The target was a response regulator from an Acidobacteriota bacterium.

Target sequence: MARRQETLLCIDDNQSSLNICKIILEDFGYKVLTASSAREGLEIFASHVIDAVILDYQMPEMNGELVAAEMRRTKPRVPILMLSGWVSLPESALQLVDEYVAKGDPVEFMLLAVQQVLSRGKKRKPVRAVTQSRVASYDSEARIV

Starting binder sequence: QRNRYRWYRARWELLSAEQREALREAWRDFEEEFEAFFEAIEAGELSEEESEEELSALLAKFRRIRKYSRRLMRSAQ

Co-folded model of the target and the binder:
């Protein structure tokens, strides 16, 4: 039995990637919103109930790390799956997202990763974002003498 | 079940390099075909009926590649 239709937000400046993401994920029963820029993505993210974000790392103007940081700051419970074709992600970006998939891998990896992050999002509590835990750790260490 | 992504990733690593490359090539070819489809729509080269037929064919190809991939993963040693 299908549950409530989950809404995914795909953010990528490449229209072909957006179209394939939307069509494939809709075929699997998701509602899909698309954004072709970081700004559009953040606007949609702020104004809609989004169950998970599929976020490209390499975008002009604002890369995926900065987008992920803003989304984590404003709605920390929404899981983020990051995609990248050929760039190693810095550790700071990896710590902001729930899963990472290389675009060169078969799309089955993305589909399964989406299912995984949606499962994790349902188990999250509002107060236990990874970013929050790291901030508390920094404060403790900064006090040392 | 809770780590189906990690199970699939582990099985992927059990495939031969040739099998992995064949699957990557199949997905790459699918992505290129899909991109060409989208470009044709943007160029106004397809009627609504033609667009529906092409999309249906692309989705069938996607399902065929996925079925083959899952068969390889189940049989990986």
């Amino acid at each position: 039995m299908a549950r409530r239709q989950e809404t995914l937000l795909c953010i990528d400046d490449n229209q072909s990637s957006l179209n394939i993401c939307k069509i494939i994920l809709e075929d699997f029963g998701y509602k899909v919103l698309t954004a072709s820029s970081a700004r559009e993505g953040l606007e949609i993210f702020a104004s809609h109930v989004i169950d998970a974000v599929i976020l490209d790392y390499q975008m002009p103007e604002m890369n995926g790390e900065l987008v992920a940081a803003e989304m984590r700051r404003t709605k920390p419970r929404v899981p983020i799956l990051m995609l990248s074709g050929w760039v190693s992600l810095p550790e700071s970006a990896l710590q902001l997202v729930d899963e990472y998939v290389a675009k060169g891998d078969p799309v089955e990896f993305m589909l399964l990763a989406v299912q995984q992050v949606l499962s994790r999002g349902k188990k999250r509590k509002p107060v236990r974002a990874v970013t929050q835990s790291r901030v508390a750790s920094y404060d403790s260490e900064a006090r040392i003498v | 079940q809770r780590n189906r992504y990690r199970w699939y990733r582990a099985r992927w690593e059990l495939l031969s390099a040739e099998q992995r490359e064949a699957l990557r090539e199949a997905w790459r070819d699918f992505e290129e075909e899909f991109e060409a489809f989208f470009e044709a729509i943007e160029a106004g080269e397809l009627s609504e009926e033609e667009s529906e037929e092409e999309l249906s064919a692309l989705l069938a190809k996607f399902r065929r590649i996925r079925k083959y991939s899952r068969r390889l993963m189940r049989s990986a040693q």

Every structure and every effect on binding described here came from computation, not experiment.

The first mutant changed binder Tyr5 to Arg. The tyrosine had lain against the target's Glu99, Val101, Phe109, Leu112, Ala113 and Gln116. The prediction was a loss in affinity, so the starting design remained the incumbent. Arginine formed a salt bridge with Glu99 and a hydrogen bond to the target's Tyr100 backbone, but left Val101 and Phe109 as the binder shifted. Polar bonds apparently could not replace the ring's packing.

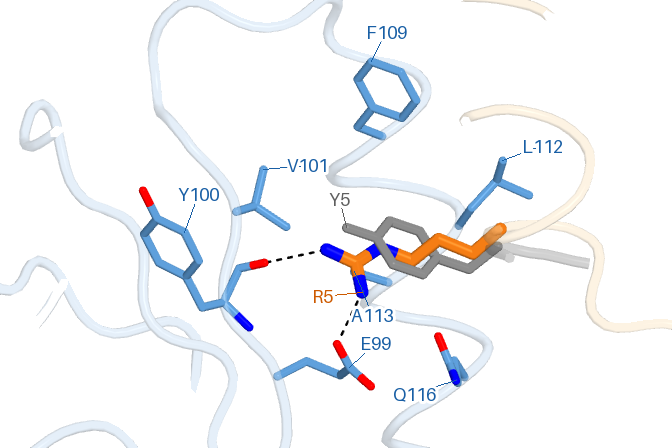
Tyr5 to Arg near target Glu99, Val101 and Phe109, with the old side chain gray, the new one orange and target residues blue. Here and below, any dashes link polar atoms that lie close in one sampled model; the text counts only contacts that most of the models share.

Next came Trp27 to Tyr, at a contact with target Pro106 and Val107, and Met73 to Leu, which had no steady partner. This binder was computed to be comparable to the incumbent and was not kept. Tyrosine retained both contacts, suggesting that a smaller ring sufficed.

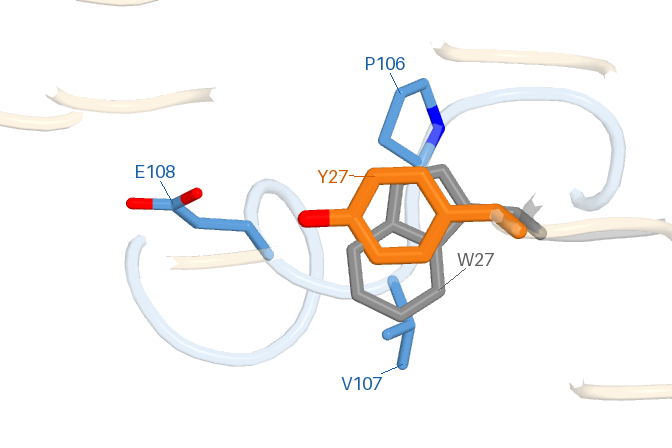
Trp27 to Tyr near target Pro106, Val107 and Glu108.

Tyr8 to Arg replaced a ring resting on target Glu108, Phe109 and Leu112, while Leu59 to Phe altered a contact with target Asp27. Carrying both, the binder was expected to bind worse. Arginine paired with Glu108 and phenylalanine added target Ile23, but binder Phe62 lost target Leu111. The added bulk may have disturbed neighboring packing.

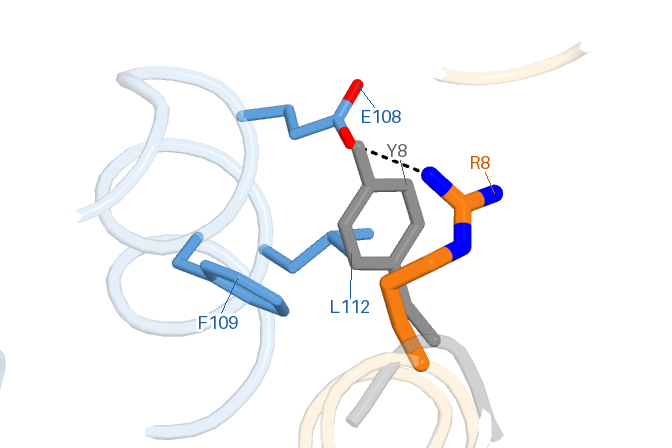
Tyr8 to Arg near target Glu108, Phe109 and Leu112.

Arg9 to Phe was combined with Leu55 to Phe. The arginine had paired with target Asp105 and touched Phe109, and the leucine had met target Ile23. The forecast was a large loss in affinity. No reliable binding arrangement emerged, leaving the cause unresolved.

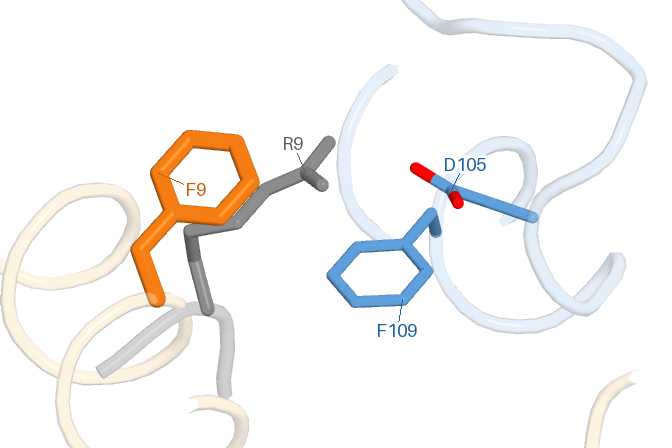
Arg9 to Phe, overlaid on the earlier pose, near target Asp105 and Phe109.

Another mutant joined Arg4 to Pro, Phe34 to Leu, Leu55 to Ala and Arg66 to Val. On the target, Arg4 had grazed Leu112, Phe34 had covered Asn19, Ile20 and Ile23, Leu55 had met Ile23, and Arg66 had touched Phe28 and paired with Glu108. Predicted binding was weaker than the incumbent's. The smaller side chains gave up Asn19, Phe28, the salt bridge and position 55's hold on Ile23, losses that plausibly added up.

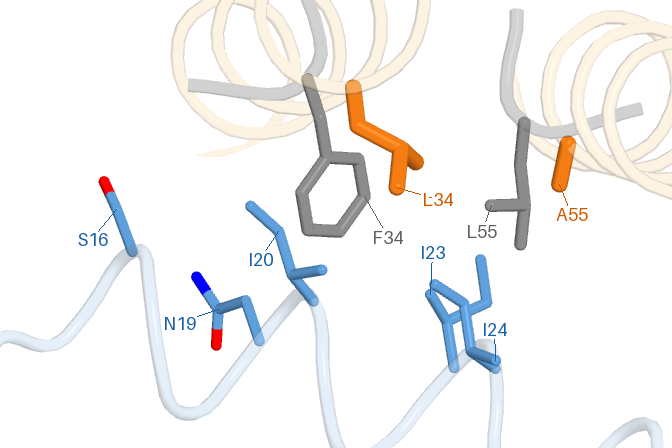
Phe34 to Leu and Leu55 to Ala near target Asn19, Ile20 and Ile23.

Arg9 to Met altered only the binder's partner for target Asp105 and Phe109. With it, the binder was predicted to bind like the incumbent, which stayed. Methionine kept Phe109, while binder Tyr8 and Ser69 gained hydrogen bonds to target Glu108. The Asp105 salt bridge thus seemed dispensable.

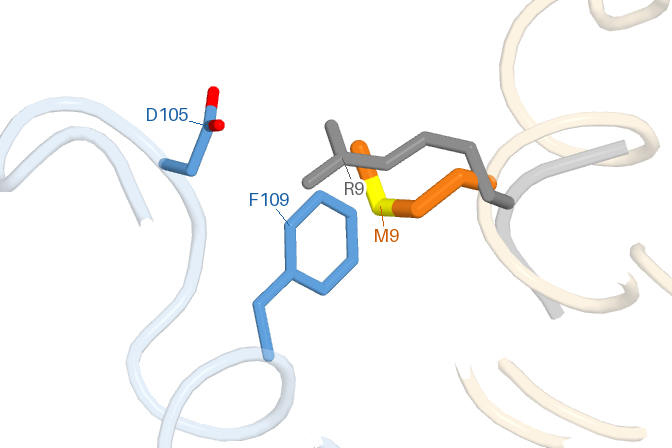
Arg9 to Met near target Asp105 and Phe109.

Glu31 to Leu, Ala57 to Gly, Phe62 to Leu and Arg66 to Ile came together. Glu31 had touched target Ile20, Ala57 nothing steadily, Phe62 target Ile24, Phe28, Val107 and Leu111, and Arg66 target Phe28 and Glu108. The calculation indicated a gain in affinity, making this the incumbent. Leu31 kept Ile20, Leu62 kept Ile24 and Val107, and Ile66 lay on Phe28 and Val107. Binder Trp27 gained target Ile24 and a hydrogen bond to the Asp105 backbone. Replacing charges beside nonpolar surface may have helped, though no substitution was isolated.

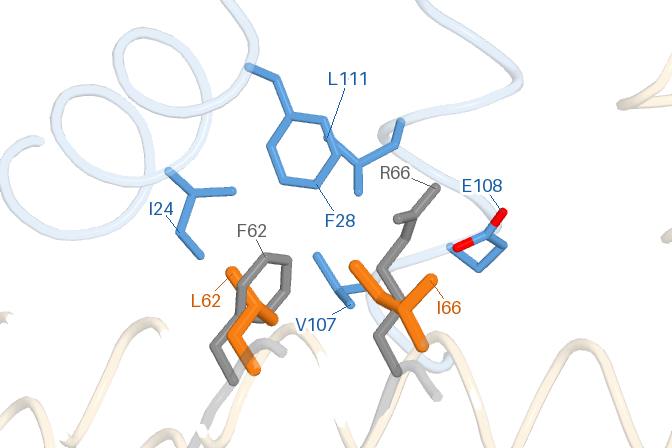
Phe62 to Leu and Arg66 to Ile near target Ile24, Phe28, Val107 and Glu108.

Trp27 to His, at that contact with target Ile24 and Asp105 through Val107, accompanied Arg6 to Glu, which had brushed target Gln116, and Asp29 to Ala and Ile41 to Lys, both without steady partners. The mutant was a comparable binder in the model and was set aside. Histidine lost Ile24 but hydrogen-bonded to the target backbone at Lys103, Asp105 and Val107. Glu6 paired with target Arg134 yet approached the like-charged Glu99. Gains and losses perhaps canceled.

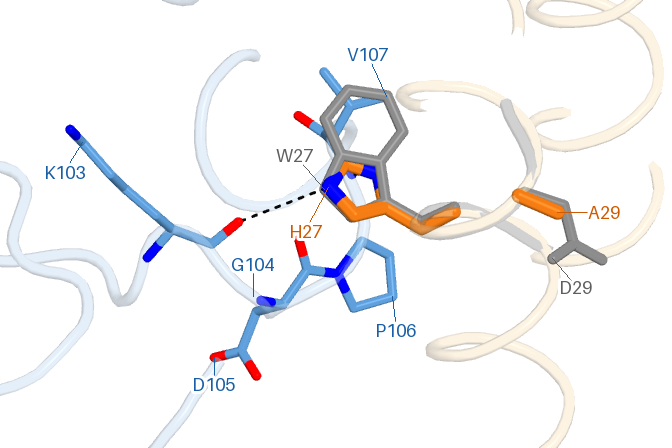
Trp27 to His and Asp29 to Ala, with the old binder overlaid on the new pose, near target Lys103 through Val107.

Phe38 to Asp, Leu55 to Phe, Leu59 to Ile and Ile66 to Leu altered contacts with target Asn19, Ile23, Asp27 and the Phe28–Val107 patch, respectively. Carrying these, the binder was predicted to bind far worse. Asp38 hydrogen-bonded to Asn19, Phe55 kept Ile23 and Leu66 widened its reach, but Ile59 made only glancing contact. Trading a ring for a charge, or loosening position 59, may have been costly.

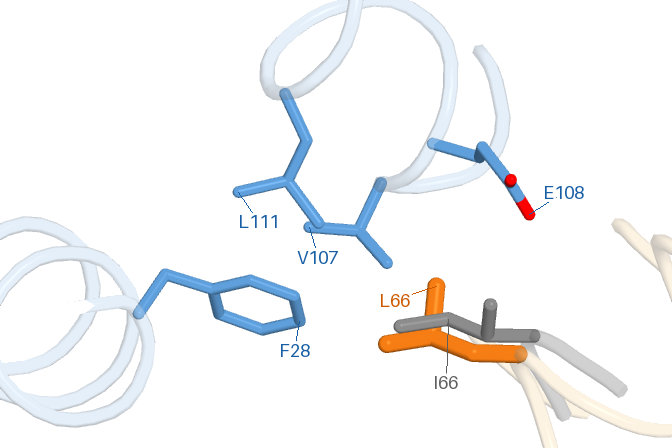
Ile66 to Leu near target Phe28, Val107, Glu108 and Leu111.

Tyr5 to Arg was then paired with Trp27 to Tyr. Tyr5 had hydrogen-bonded to target Glu99 and covered Phe109 and Leu112, while Trp27 had spanned target Ile24 and Asp105 through Val107. The predicted loss in affinity was large. Arginine again bridged to Glu99 but abandoned Phe109 and Leu112, and Tyr27 held only Pro106 and Val107. Earlier mutants made the arginine the likelier cause.

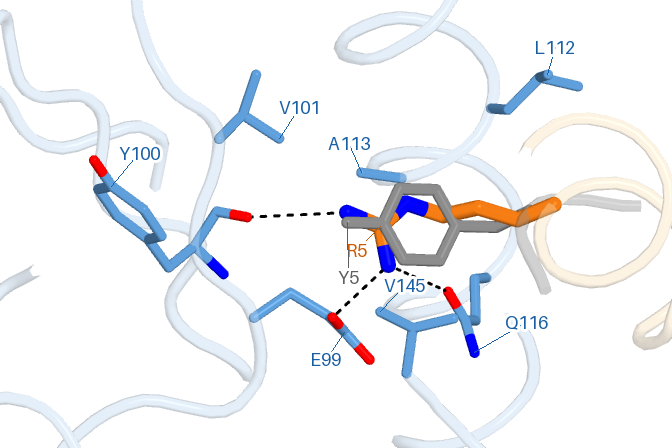
Tyr5 to Arg near target Glu99, Tyr100, Ala113 and Gln116.

Tyr5 to Glu changed the same ring, alongside Tyr8 to Phe at target Glu108 and Leu112. This binder was computed to be much weaker than the incumbent. Phe8 kept its partners and added Phe109, but Glu5 merely skimmed Gln116 and the binder moved. A carboxylate presumably suited neither the nonpolar patch nor the neighboring Glu99.

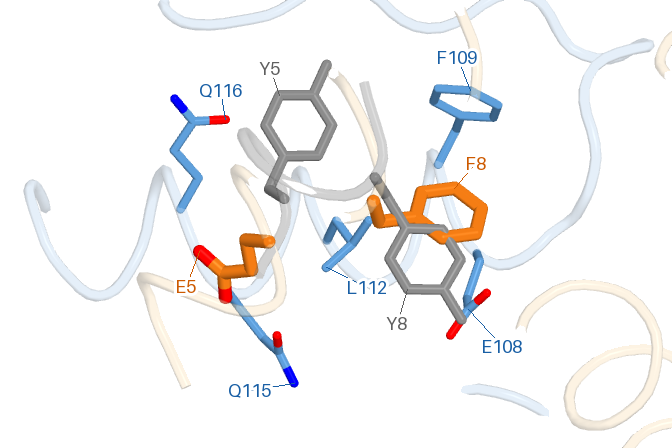
Tyr5 to Glu and Tyr8 to Phe, with the old binder overlaid on the new pose, near target Phe109, Leu112 and Gln116.

Tyr8 to Asn and Leu59 to Glu replaced side chains touching target Glu108 and Leu112, and target Asp27, respectively. With both, the binder was expected to bind far worse. It could not be placed reliably, so lost ring packing and repulsion from Asp27 remained conjectures.

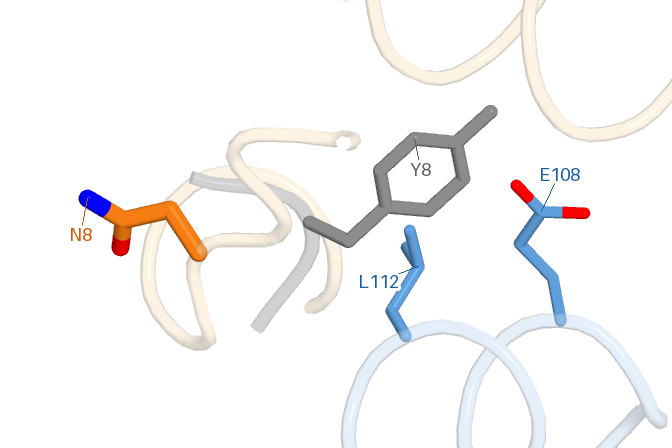
Tyr8 to Asn, overlaid on the earlier pose, near target Glu108 and Leu112.

Trp27 to Phe came with Phe34 to Leu. The tryptophan had met target Ile24 and Asp105 through Val107, and the phenylalanine target Ile20 and Ile23. Affinity was predicted to rise, and the mutant became the incumbent. In a shifted pose, Phe27 lay along Pro106, Val107 and Glu108, Leu34 added Ile24, and binder Tyr5 regained target Val101. Together, the smaller side chains may have let the helices settle better.

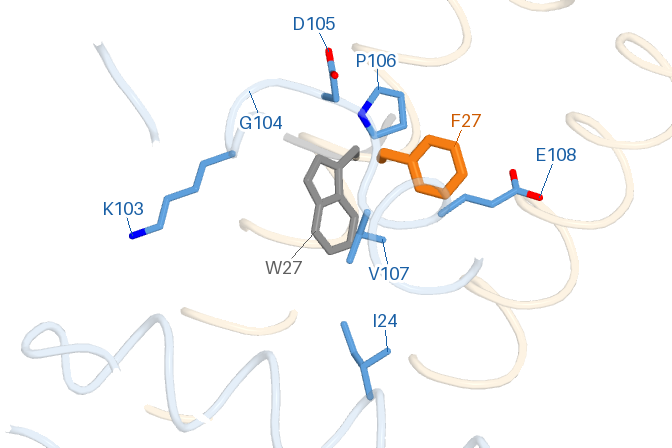
Trp27 to Phe near target Ile24, Pro106, Val107 and Glu108.

Trp7 to Tyr changed a binder residue with no steady target contact. The modelled binder was stronger and replaced the incumbent. Tyr7 also lacked a partner; binder Asn3 regained a hydrogen bond to target Gln116, while Tyr8 lost target Glu108 and Phe109. These contacts did not explain the gain.

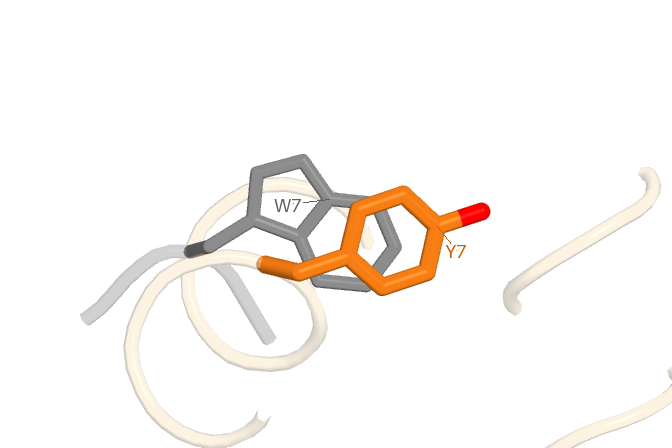
Trp7 to Tyr, with no target residue close enough to draw.

Leu55 to Thr shortened a side chain resting on target Ile23. Carrying it, the binder was predicted to bind like the incumbent, which was retained. Threonine still reached Ile23, apparently enough despite small packing losses elsewhere.

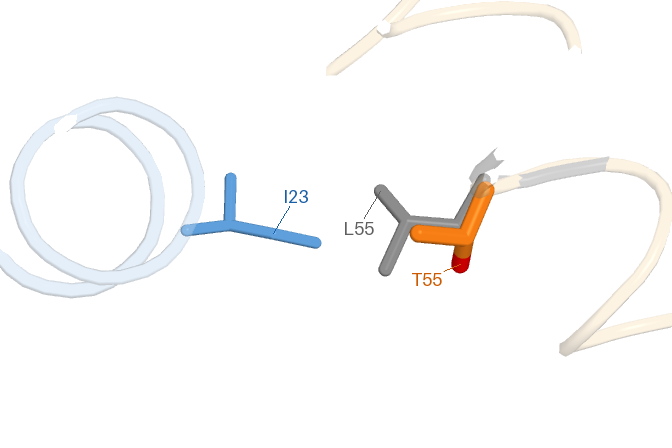
Leu55 to Thr, with the old binder overlaid on the new pose, near target Ile23.

A further mutant combined Tyr5 to Phe, Arg6 to Leu, Arg24 to Ile and Leu34 to Gln. On the target, Tyr5 had covered the patch around Phe109, Arg6 had paired with Glu99, Arg24 had touched Pro106, and Leu34 had spanned Ile20, Ile23 and Ile24. Computed affinity fell steeply. Phe5 preserved the ring's contacts, but Leu6 and Ile24 of the binder disengaged, and Gln34 kept only Ile20. The lost salt bridge and nonpolar packing seemed likelier causes than the missing hydroxyl.

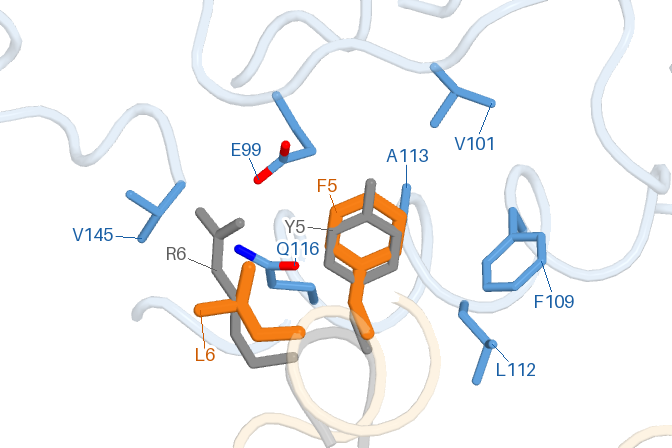
Tyr5 to Phe and Arg6 to Leu near target Glu99, Val101, Phe109 and Leu112.

Leu34 to Phe, on those same target isoleucines, was joined by Leu59 to Val at target Asp27. This was a much weaker binder by prediction. Both positions kept their partners, but binder Arg24, Phe30 and Glu35 lost target Pro106, Ile24 and Ile20, respectively. The restored ring may have displaced its helix, though valine could also have contributed.

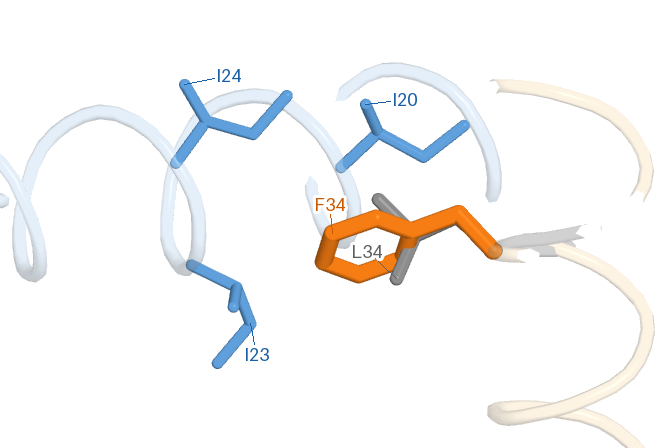
Leu34 to Phe near target Ile20, Ile23 and Ile24.

Leu34 to Phe recurred with Phe38 to Tyr, Leu59 to Lys and Arg63 to Trp. Leu34 had covered the isoleucines, Phe38 target Asn19, Ile20 and Ile23, and Leu59 target Asp27, while Arg63 had bonded to Asp27 and touched target Phe28. With these, the binder was expected to bind far worse. Lys59 took over the Asp27 salt bridge, but Phe34 lost Ile24, Tyr38 kept only Asn19 and Trp63 only Phe28. Thinner coverage of the isoleucines probably contributed.

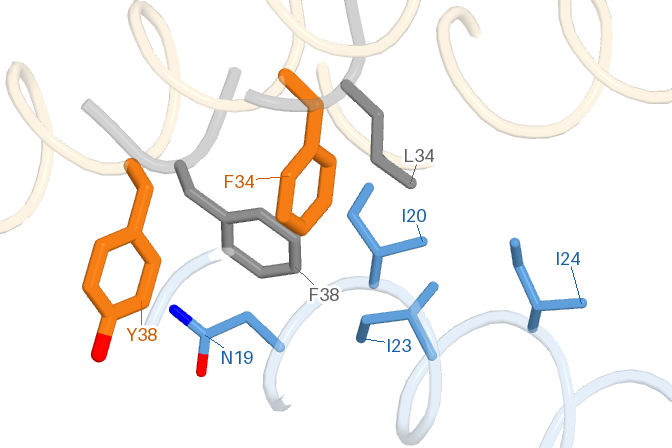
Leu34 to Phe and Phe38 to Tyr near target Asn19, Ile20, Ile23 and Ile24.

The best design, predicted to bind far better than the start, carried Trp7 to Tyr, Trp27 to Phe, Glu31 to Leu, Phe34 to Leu, Ala57 to Gly, Phe62 to Leu and Arg66 to Ile.

Final binder sequence: QRNRYRYYRARWELLSAEQREALREAFRDFLEELEAFFEAIEAGELSEEESEEELSGLLAKLRRIIKYSRRLMRSAQ

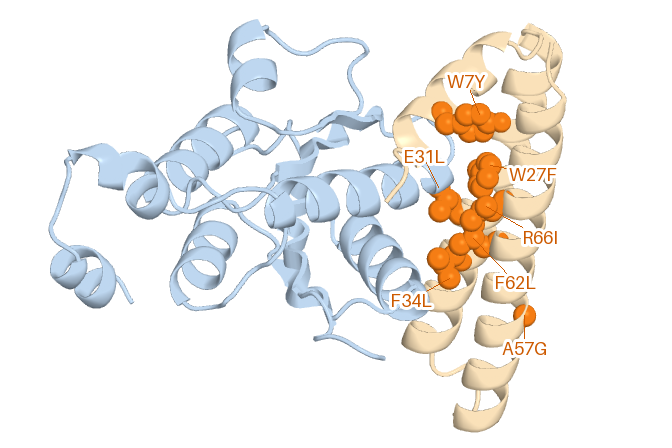
The final complex, with the target pale blue, the binder pale orange and side chains differing from the start as orange spheres.

The predictions favored an aromatic ring at binder position 5, covering target Val101, Phe109 and Leu112, and disfavored either charge there. Rings at binder positions 8, 12 and 27 continued the interface over target Leu112, Phe109, Pro106 and Val107, although position 12 was never varied. Over the target's Ile20, Ile23 and Ile24, the favored combination was nonpolar: binder Phe30, Leu34, Phe38 and Leu62, with Ile66 nearby. Position 55 tolerated threonine, and position 9 methionine. Every mutant that replaced binder Leu59 or Phe38 fared worse, though always with other substitutions present. Binder Arg6, Arg63 and Arg70 complemented target Glu99, Asp27 and Glu108, but the predictions argued against giving up nonpolar packing to gain a salt bridge.